Designing a minibinder against a DUF4287 domain-containing protein

The target, a DUF4287 domain-containing protein from the Bacteroidota/Chlorobiota group, possibly one domain of it: MSFQAYLDNIKAKTGKTPEDFQKLAEAKGLLEKGALKPTTKAGDIVQWLKEDFELGHGHAMAIYAWFKGKRE

The starting design, a 91-residue minibinder: QSKEEELKEEISDALEFLADIAEDAVRKAKGGSREEKAKIAKDAKDELSAYWFDFLEDKKEELDNFPEVKREADRRFQRLFIEFVEAFLNN

Modelled complex:
Amino acid sequence: MSFQAYLDNIKAKTGKTPEDFQKLAEAKGLLEKGALKPTTKAGDIVQWLKEDFELGHGHAMAIYAWFKGKRE
Amino acid sequence: QSKEEELKEEISDALEFLADIAEDAVRKAKGGSREEKAKIAKDAKDELSAYWFDFLEDKKEELDNFPEVKREADRRFQRLFIEFVEAFLNN
């Protein structure tokens, strides 16, 4: 499964793009100015996405990767 | 479903994501210059290692409770990583 396929599946399930999750993560204090804070762990992002959006672990990791700069 | 089974599912999902990263990197490097291939390989190796480290830290408590599951997970990651490196040596 390609990285874009992970993002497509996430949008199909949640109605949200990675940019939408970025805004939500900033509102929760996990990101600042579009970047992960030094205090934000991968587990913070993954757990948030699993709890609030019911994403599987691999799909949550895809959003975490996007926050770290992965686009493809 | 038991805690052990849930952990195994999470491991499989994490490794599948890493395998997809590795496969994409091999595909992107095909036909590239030696310098382009080396950069793609280095970036992918760094990604795989960083994401696996992050996963192990996130699941440390669960993995400590199931050491045989942790050993199998590390073996699976090592095999994935070795196969990835070999794909670039043959590319």

The site is a mostly helical face of the target that includes Tyr6, Ala42, His57, Met61 and Tyr64, along with Lys50, Lys70 and the chain's N-terminus. The binder meets it with its first and second helices. All structures and binding outcomes here come from computation, and none has been measured. Each trial makes replacements in the binder and is compared with the best design so far, initially the starting design.

What does Glu10Ala, in helix 1, do? Predicted affinity is about the same, and the starting design stays. The binder's Glu10 forms a salt bridge with the target's Lys50, whereas alanine rests against the target's His57. Elsewhere, the binder's Asp54 gains a salt bridge with the target's Lys68, which may offset the loss.

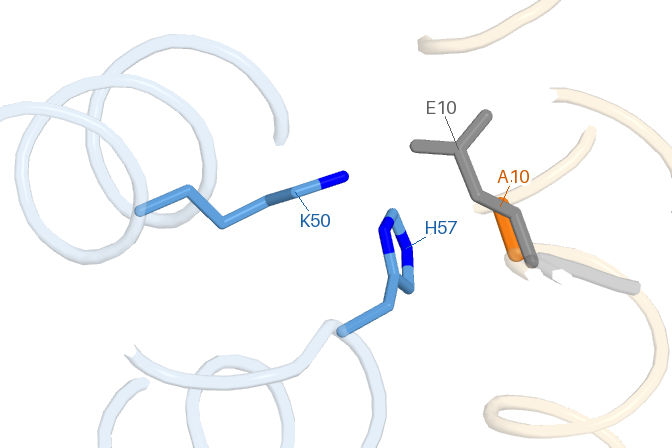
Glu10Ala near the target's Lys50 and His57, with the old side chain gray, the new one orange and target residues blue. These views use one predicted model apiece and draw its polar contacts as dashes; the text counts only contacts that most of the models share.

How does Glu10Tyr + Phe17Tyr + Lys28Tyr + Asp54Met fare? Predicted affinity is far lower, and no reliable pose emerges. The set removes the salt bridge to the target's Lys50 and the side chains that hydrogen-bond to its Tyr64 and Glu72 backbone. It also adds a hydroxyl to the binder's Phe17, which lies against the target's Tyr6, Met61 and Ala62. Any of these could be responsible.

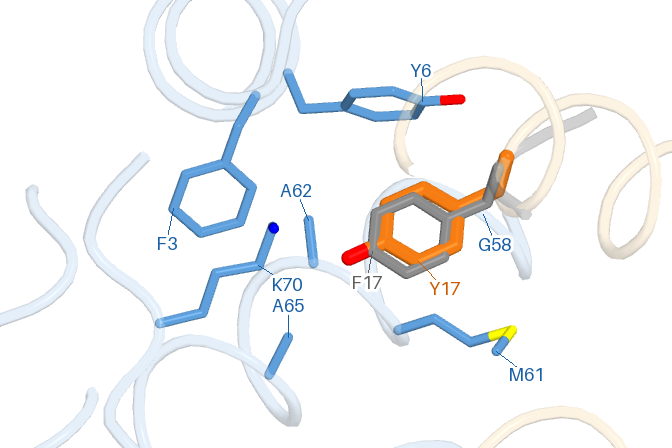
Phe17Tyr overlaid on the earlier pose, with target residues including Tyr6, Met61 and Ala62.

What follows from Asp13Ala + Asp20Gly + Glu47Gly + Lys59Met? The set is predicted to destabilize the complex greatly, leaving its arrangement uncertain. In the starting design, the binder's Asp13 touches the target's His57, Asp20 hydrogen-bonds to the target's Tyr6 and Met1 backbone, and Glu47 pairs with the target's Lys70. Removing the binder's Lys59 could ease repulsion from the target's Lys50, but the lost contacts and helix-weakening glycines probably outweigh that.

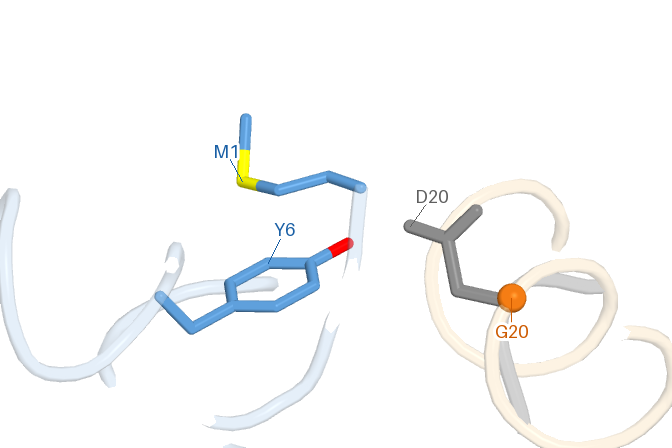
Asp20Gly overlaid on the earlier pose, beside the target's Met1 and Tyr6.

What about Asp54Glu, in helix 2? Predicted affinity is much lower, with no dependable pose. The binder's Asp54 sits against the target's Ala42 and hydrogen-bonds to its Tyr64. Glutamate keeps the charge but is one methylene longer, which may misplace the carboxylate in this particular design.

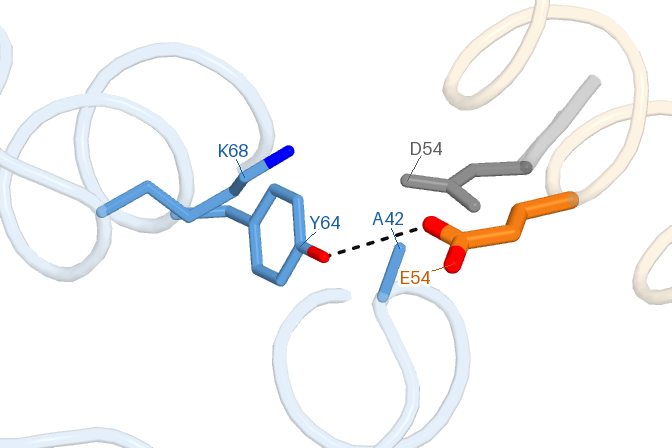
Asp54Glu with the target's Ala42, Tyr64 and Lys68.

What happens with Phe17Glu, in helix 1? This replacement is predicted to destabilize the complex severely, and the binder cannot be placed with confidence. Its phenyl ring covers a largely nonpolar patch made by the target's Tyr6, Met61 and Ala62. Glutamate probably both gives up that packing and brings a charge where shedding water is costly.

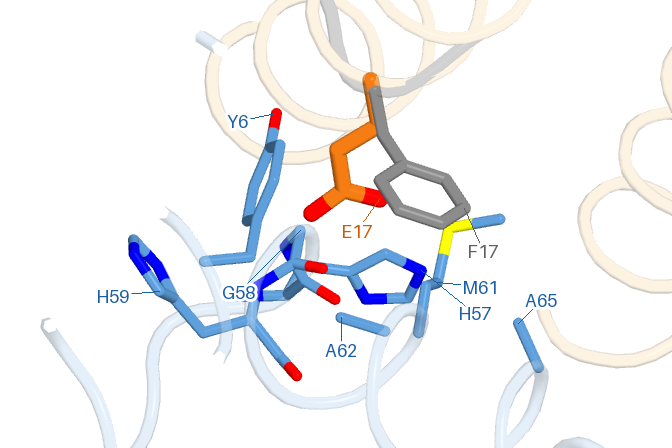
Phe17Glu overlaid on the earlier pose, with target residues including Tyr6, Met61 and Ala62.

How does Phe17Val + Ile21Asp + Tyr51Ile + Phe55His compare? Predicted affinity is far lower, and the pose is unresolved. The binder loses the ring at 17 and that of Tyr51, which lies across the target's Met61, Tyr64 and Ala65. Its Phe55, against the target's His57, becomes more polar, and its Ile21, grazing the target's Lys70, becomes charged. Lost nonpolar packing is a likely cause, though no single replacement is isolated.

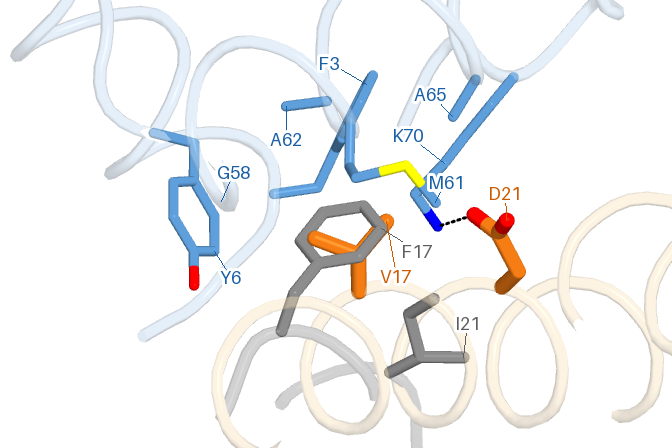
Phe17Val and Ile21Asp with target residues including Tyr6, Met61 and Lys70.

What is the effect of Glu16Val, in helix 1? Predicted affinity is sharply lower, without a credible pose. The binder's Glu16 only brushes the target's Tyr6, so its contacts do not explain the result. Valine branches close to the backbone and suits helices poorly, which might contribute.

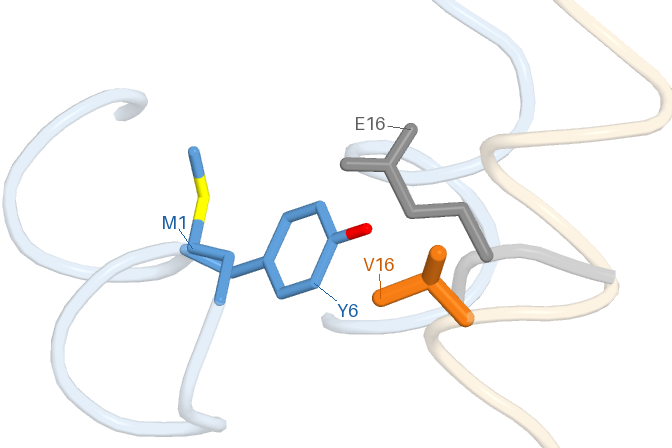
Glu16Val near the target's Met1 and Tyr6.

What does Asp58Met, in helix 2, do? It is predicted to stabilize the complex, and this variant becomes the best design so far. The binder's aspartate packs only against the target's Gly43, while methionine reaches Ala42, Gly43, Val46 and His57. A long, flexible, nonpolar side chain appears to suit this largely nonpolar surface better than a short carboxylate.

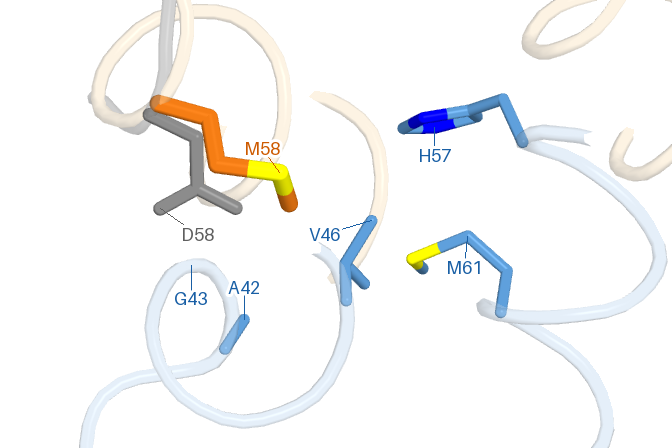
Asp58Met with the target's Ala42, Gly43, Val46, His57 and Met61.

Where does Glu16Leu + Phe17Tyr + Lys28Met + Asp54Thr lead? Predicted affinity is much lower, and no trustworthy pose is found. The binder's Phe17, now also touching the target's Gly58, again acquires a hydroxyl that may be hard to accommodate. However, the side chains meeting the target's Tyr6, Glu72 and Ala42 from binder positions 16, 28 and 54 change too, so tyrosine cannot be singled out.

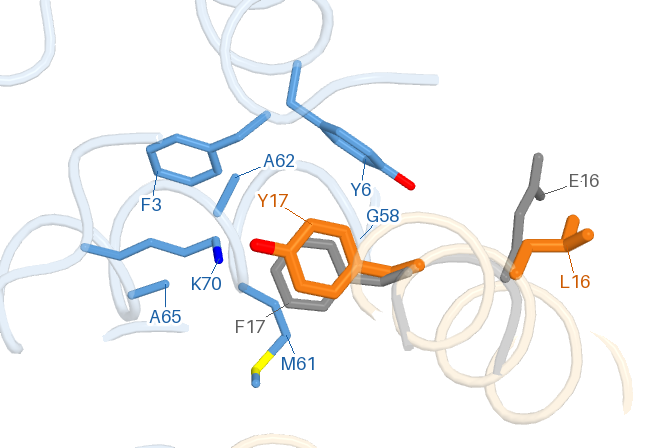
Phe17Tyr and Glu16Leu overlaid on the earlier pose, with target residues including Tyr6, Met61 and Ala62.

And Glu10Trp + Glu16His + Phe17Leu + Ile21Gly, all in helix 1? Together they are predicted to destabilize the complex heavily, leaving the binder's placement in doubt. Tryptophan cannot form a salt bridge with the target's Lys50, leucine lacks a flat ring to lay against the target's Tyr6 and Met61, and glycine may loosen the helix. Their separate effects are unknown.

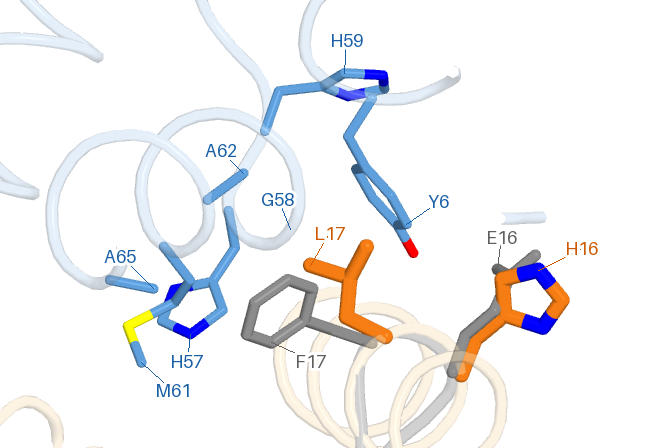
Phe17Leu and Glu16His overlaid on the earlier pose, with target residues including Tyr6, Met61 and Ala62.

What comes of Lys28Arg, in helix 1? Predicted affinity is higher, so Arg28 joins Met58 in the best design so far. The binder's lysine packs against the target's Glu72 and hydrogen-bonds to its backbone. Arginine gives up those contacts and remains near the like-charged Lys70 of the target, so the contacts do not account for the gain.

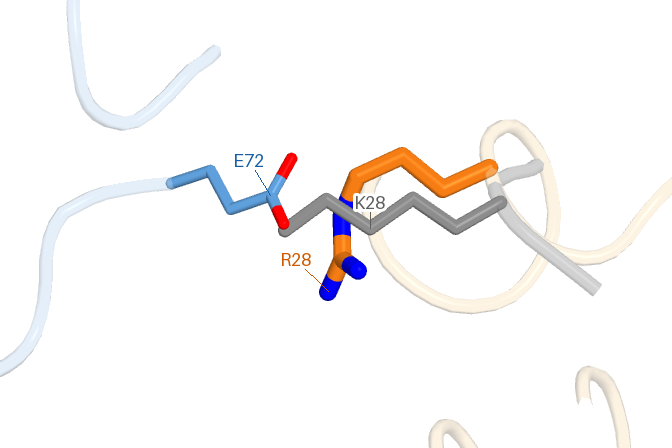
Lys28Arg with the target's Glu72.

How does Glu16Gln + Asp20Glu + Phe55Ser + Glu57Asp perform? Predicted affinity is far lower. The binder's Glu20 keeps the hydrogen bond to the target's Met1 backbone but loses the one to Tyr6. Its Ser55 hydrogen-bonds to the target's His57 in place of aromatic packing, and its Phe17 loses touch with the target's Gly58. Binder positions 16 and 57 make little contact before or after. Losing the ring at 55 is a plausible cause, but it is not tested alone.

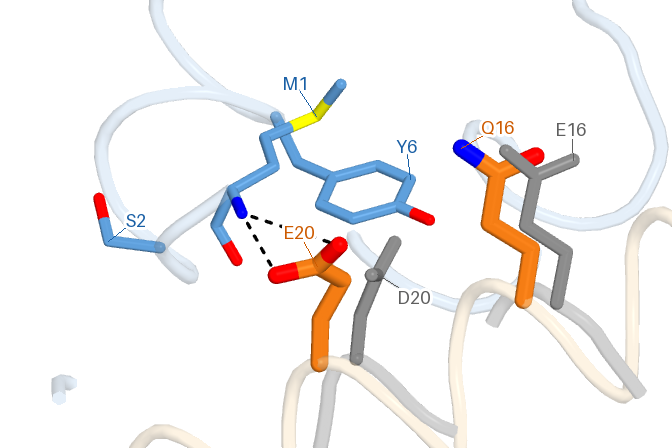
Asp20Glu and Glu16Gln with the target's Met1, Ser2 and Tyr6.

What results from Ala14Val + Asp24Ser + Glu47Asp + Tyr51Glu? The combination is predicted to destabilize the complex greatly, and it yields no convincing pose. A charge replaces the binder ring that lies on the target's Met61 and Tyr64, and the shorter acid at 47 may fall short of the target's Lys70. The changes beside the target's His57 and Ser2, at binder positions 14 and 24, could also matter.

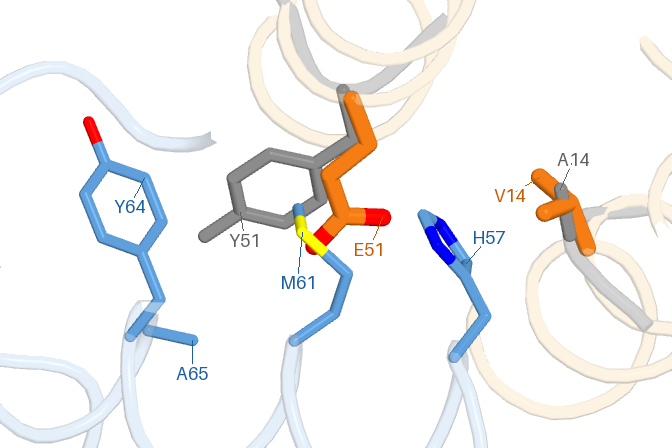
Tyr51Glu and Ala14Val overlaid on the earlier pose, with the target's His57, Met61, Tyr64 and Ala65.

What does Phe17Ile + Arg28Lys + Glu57Trp + Met58Tyr do? Predicted affinity is much lower, with the pose undetermined. The set undoes the gain at binder position 28, removes the ring at 17 and puts a bulky residue at 57, near the target's Lys41. A rigid tyrosine may also fit less well than methionine among the target's Ala42, Gly43 and Val46.

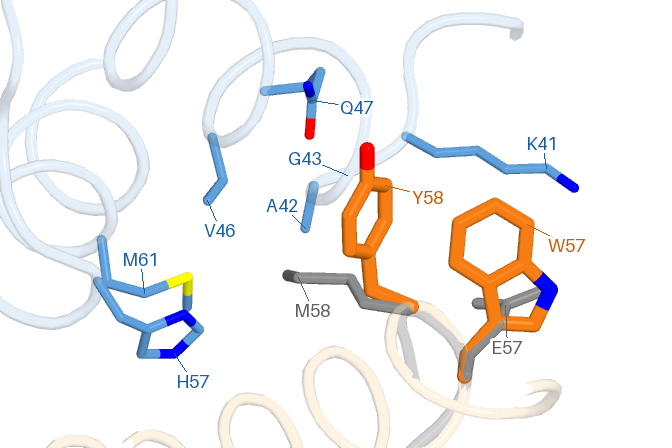
Met58Tyr and Glu57Trp overlaid on the earlier pose, with target residues including Lys41, Ala42, Val46 and His57.

How does Ala14Leu + Asp20Glu + Asp54Glu + Ala87Gly fare? The set is predicted to stabilize the complex, and all four replacements pass into the best design so far. Where alanine only grazes the target's His57, the binder's Leu14 packs against both His57 and Met61. Its Glu54 touches the target's Ala42, hydrogen-bonds to Tyr64 and forms a salt bridge with Lys68. Its Glu20 loses the hydrogen bonds of aspartate and rests on the target's Met1 and Ser2, while Gly87, in helix 3, makes no lasting contact.

Elsewhere, the binder's Glu10 and Asp13 gain packing against the target's His57, and its Arg28 is no longer close to the target's Lys70. No replacement can take the credit alone. Asp54Glu by itself greatly lowers predicted affinity in the starting design, so its effect appears to depend on the surrounding sequence.

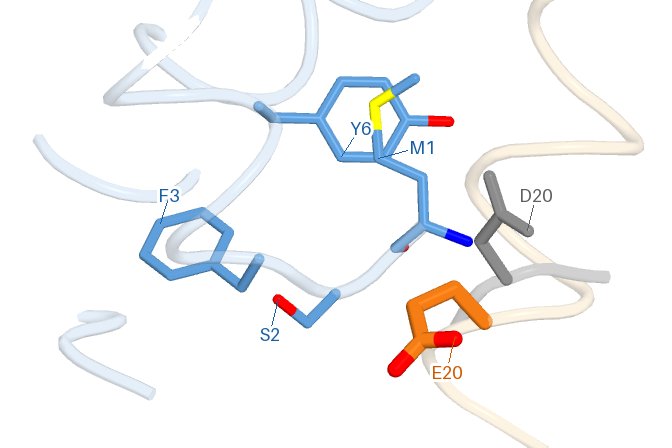
Asp20Glu with the target's Met1, Ser2, Phe3 and Tyr6.

What happens with Glu20Asp + Glu54Asp + Phe55Leu + Met58Asp? Predicted affinity is far lower, and no secure pose remains. Three binder positions return to aspartate, probably giving up the reach to the target's Lys68 and the methionine packing around its Val46. The ring against the target's His57 also goes. Reversing Asp58Met is a reasonable suspect, given its earlier effect alone.

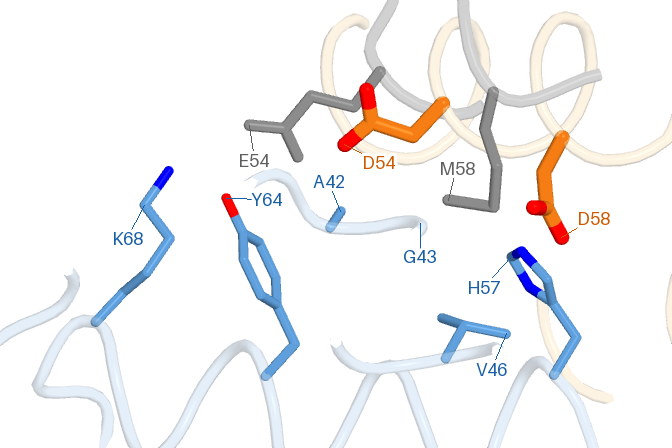
Met58Asp and Glu54Asp with target residues including Ala42, Val46, Tyr64 and Lys68.

What about Glu20Asn, in helix 1? Predicted affinity is essentially unchanged, and Glu20 stays. Asparagine loses the packing against the target's Ser2 but hydrogen-bonds to its Tyr6 and Met1 backbone. The trade appears even, suggesting that this position does not need a negative charge.

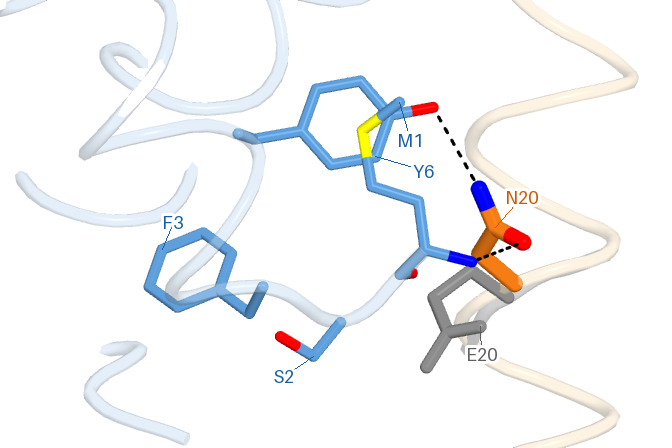
Glu20Asn with the target's Met1, Ser2, Phe3 and Tyr6.

What is the effect of Glu10Leu, in helix 1? It is predicted to destabilize the complex strongly. Leucine still touches the target's His57 but loses the salt bridge to Lys50, and the binder's Lys59 is no longer near that lysine. Alanine gives up the same bridge without penalty in the starting design, so the bridge alone is an incomplete explanation. Leucine's bulk or the changed surroundings may matter.

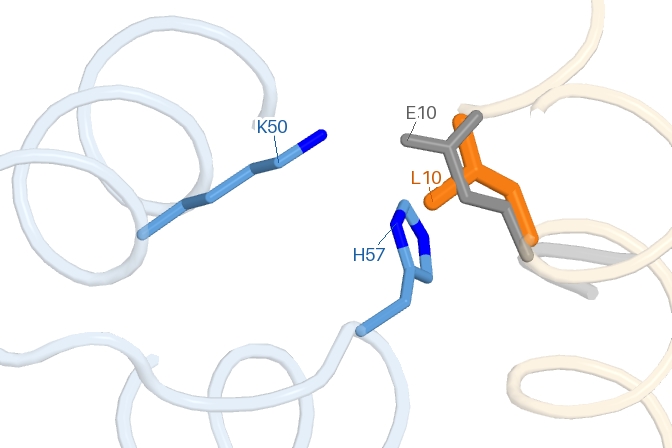
Glu10Leu with the target's Lys50 and His57.

What does Lys39Arg, in helix 2, do? Predicted affinity stays about level, and the replacement is not kept. Neither side chain makes steady contact with the target, and both are positive, which is consistent with so little change.

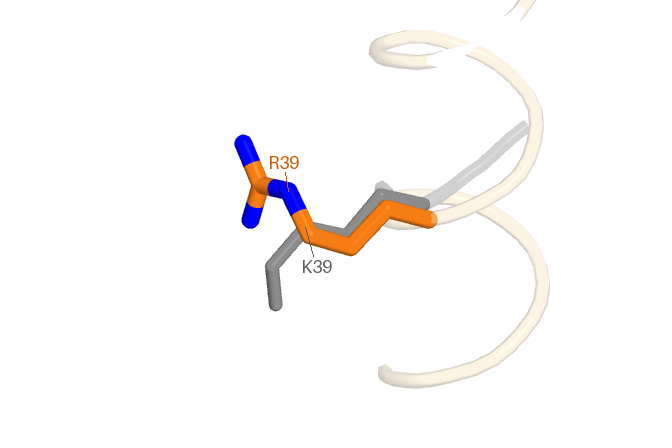
Lys39Arg, with no target residue close enough to be drawn.

The best design overall carries Ala14Leu + Asp20Glu + Lys28Arg + Asp54Glu + Asp58Met + Ala87Gly. Its predicted affinity is far higher than that of the starting design, and its interface is modelled with confidence.

The final sequence: QSKEEELKEEISDLLEFLAEIAEDAVRRAKGGSREEKAKIAKDAKDELSAYWFEFLEMKKEELDNFPEVKREADRRFQRLFIEFVEGFLNN

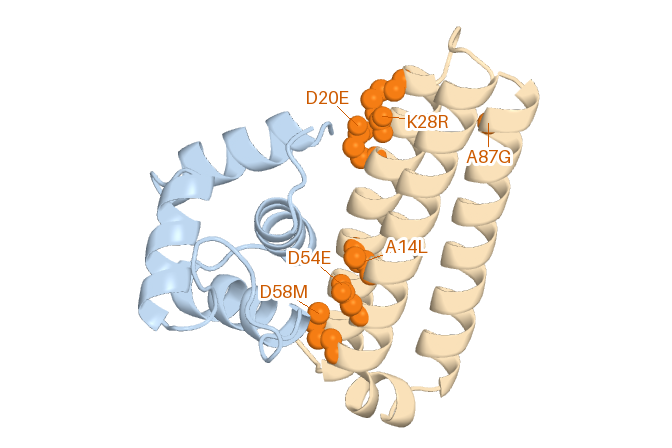
The whole final complex, with the target pale blue, the binder pale orange and side chains that differ from the start as orange spheres.

The predictions favor a binder with a nonpolar center. Its Phe17 covers the target's Phe3, Tyr6, Met61 and Ala62, and its flexible Met58 spans the target's Ala42, Gly43, Val46 and His57. Both positions have support from single replacements. The binder's Leu14, Tyr51 and Phe55 extend the packing over the target's His57, Met61 and Tyr64, though they are tested only in groups.

Around that center, the predictions favor acids facing the target's lysines: the binder's Glu10 toward Lys50, Glu47 toward Lys70 and, in the final setting, Glu54 toward Lys68 and Tyr64. Binder position 20 accepts glutamate or asparagine beside the target's N-terminus. Arginine is preferred to lysine at 28, and glutamate to valine at 16, for reasons the contacts do not reveal. The predictions argue against a negative charge at 17 or 58, leucine at 10, and sets of replacements that strip the aromatic rings from 17, 51 or 55.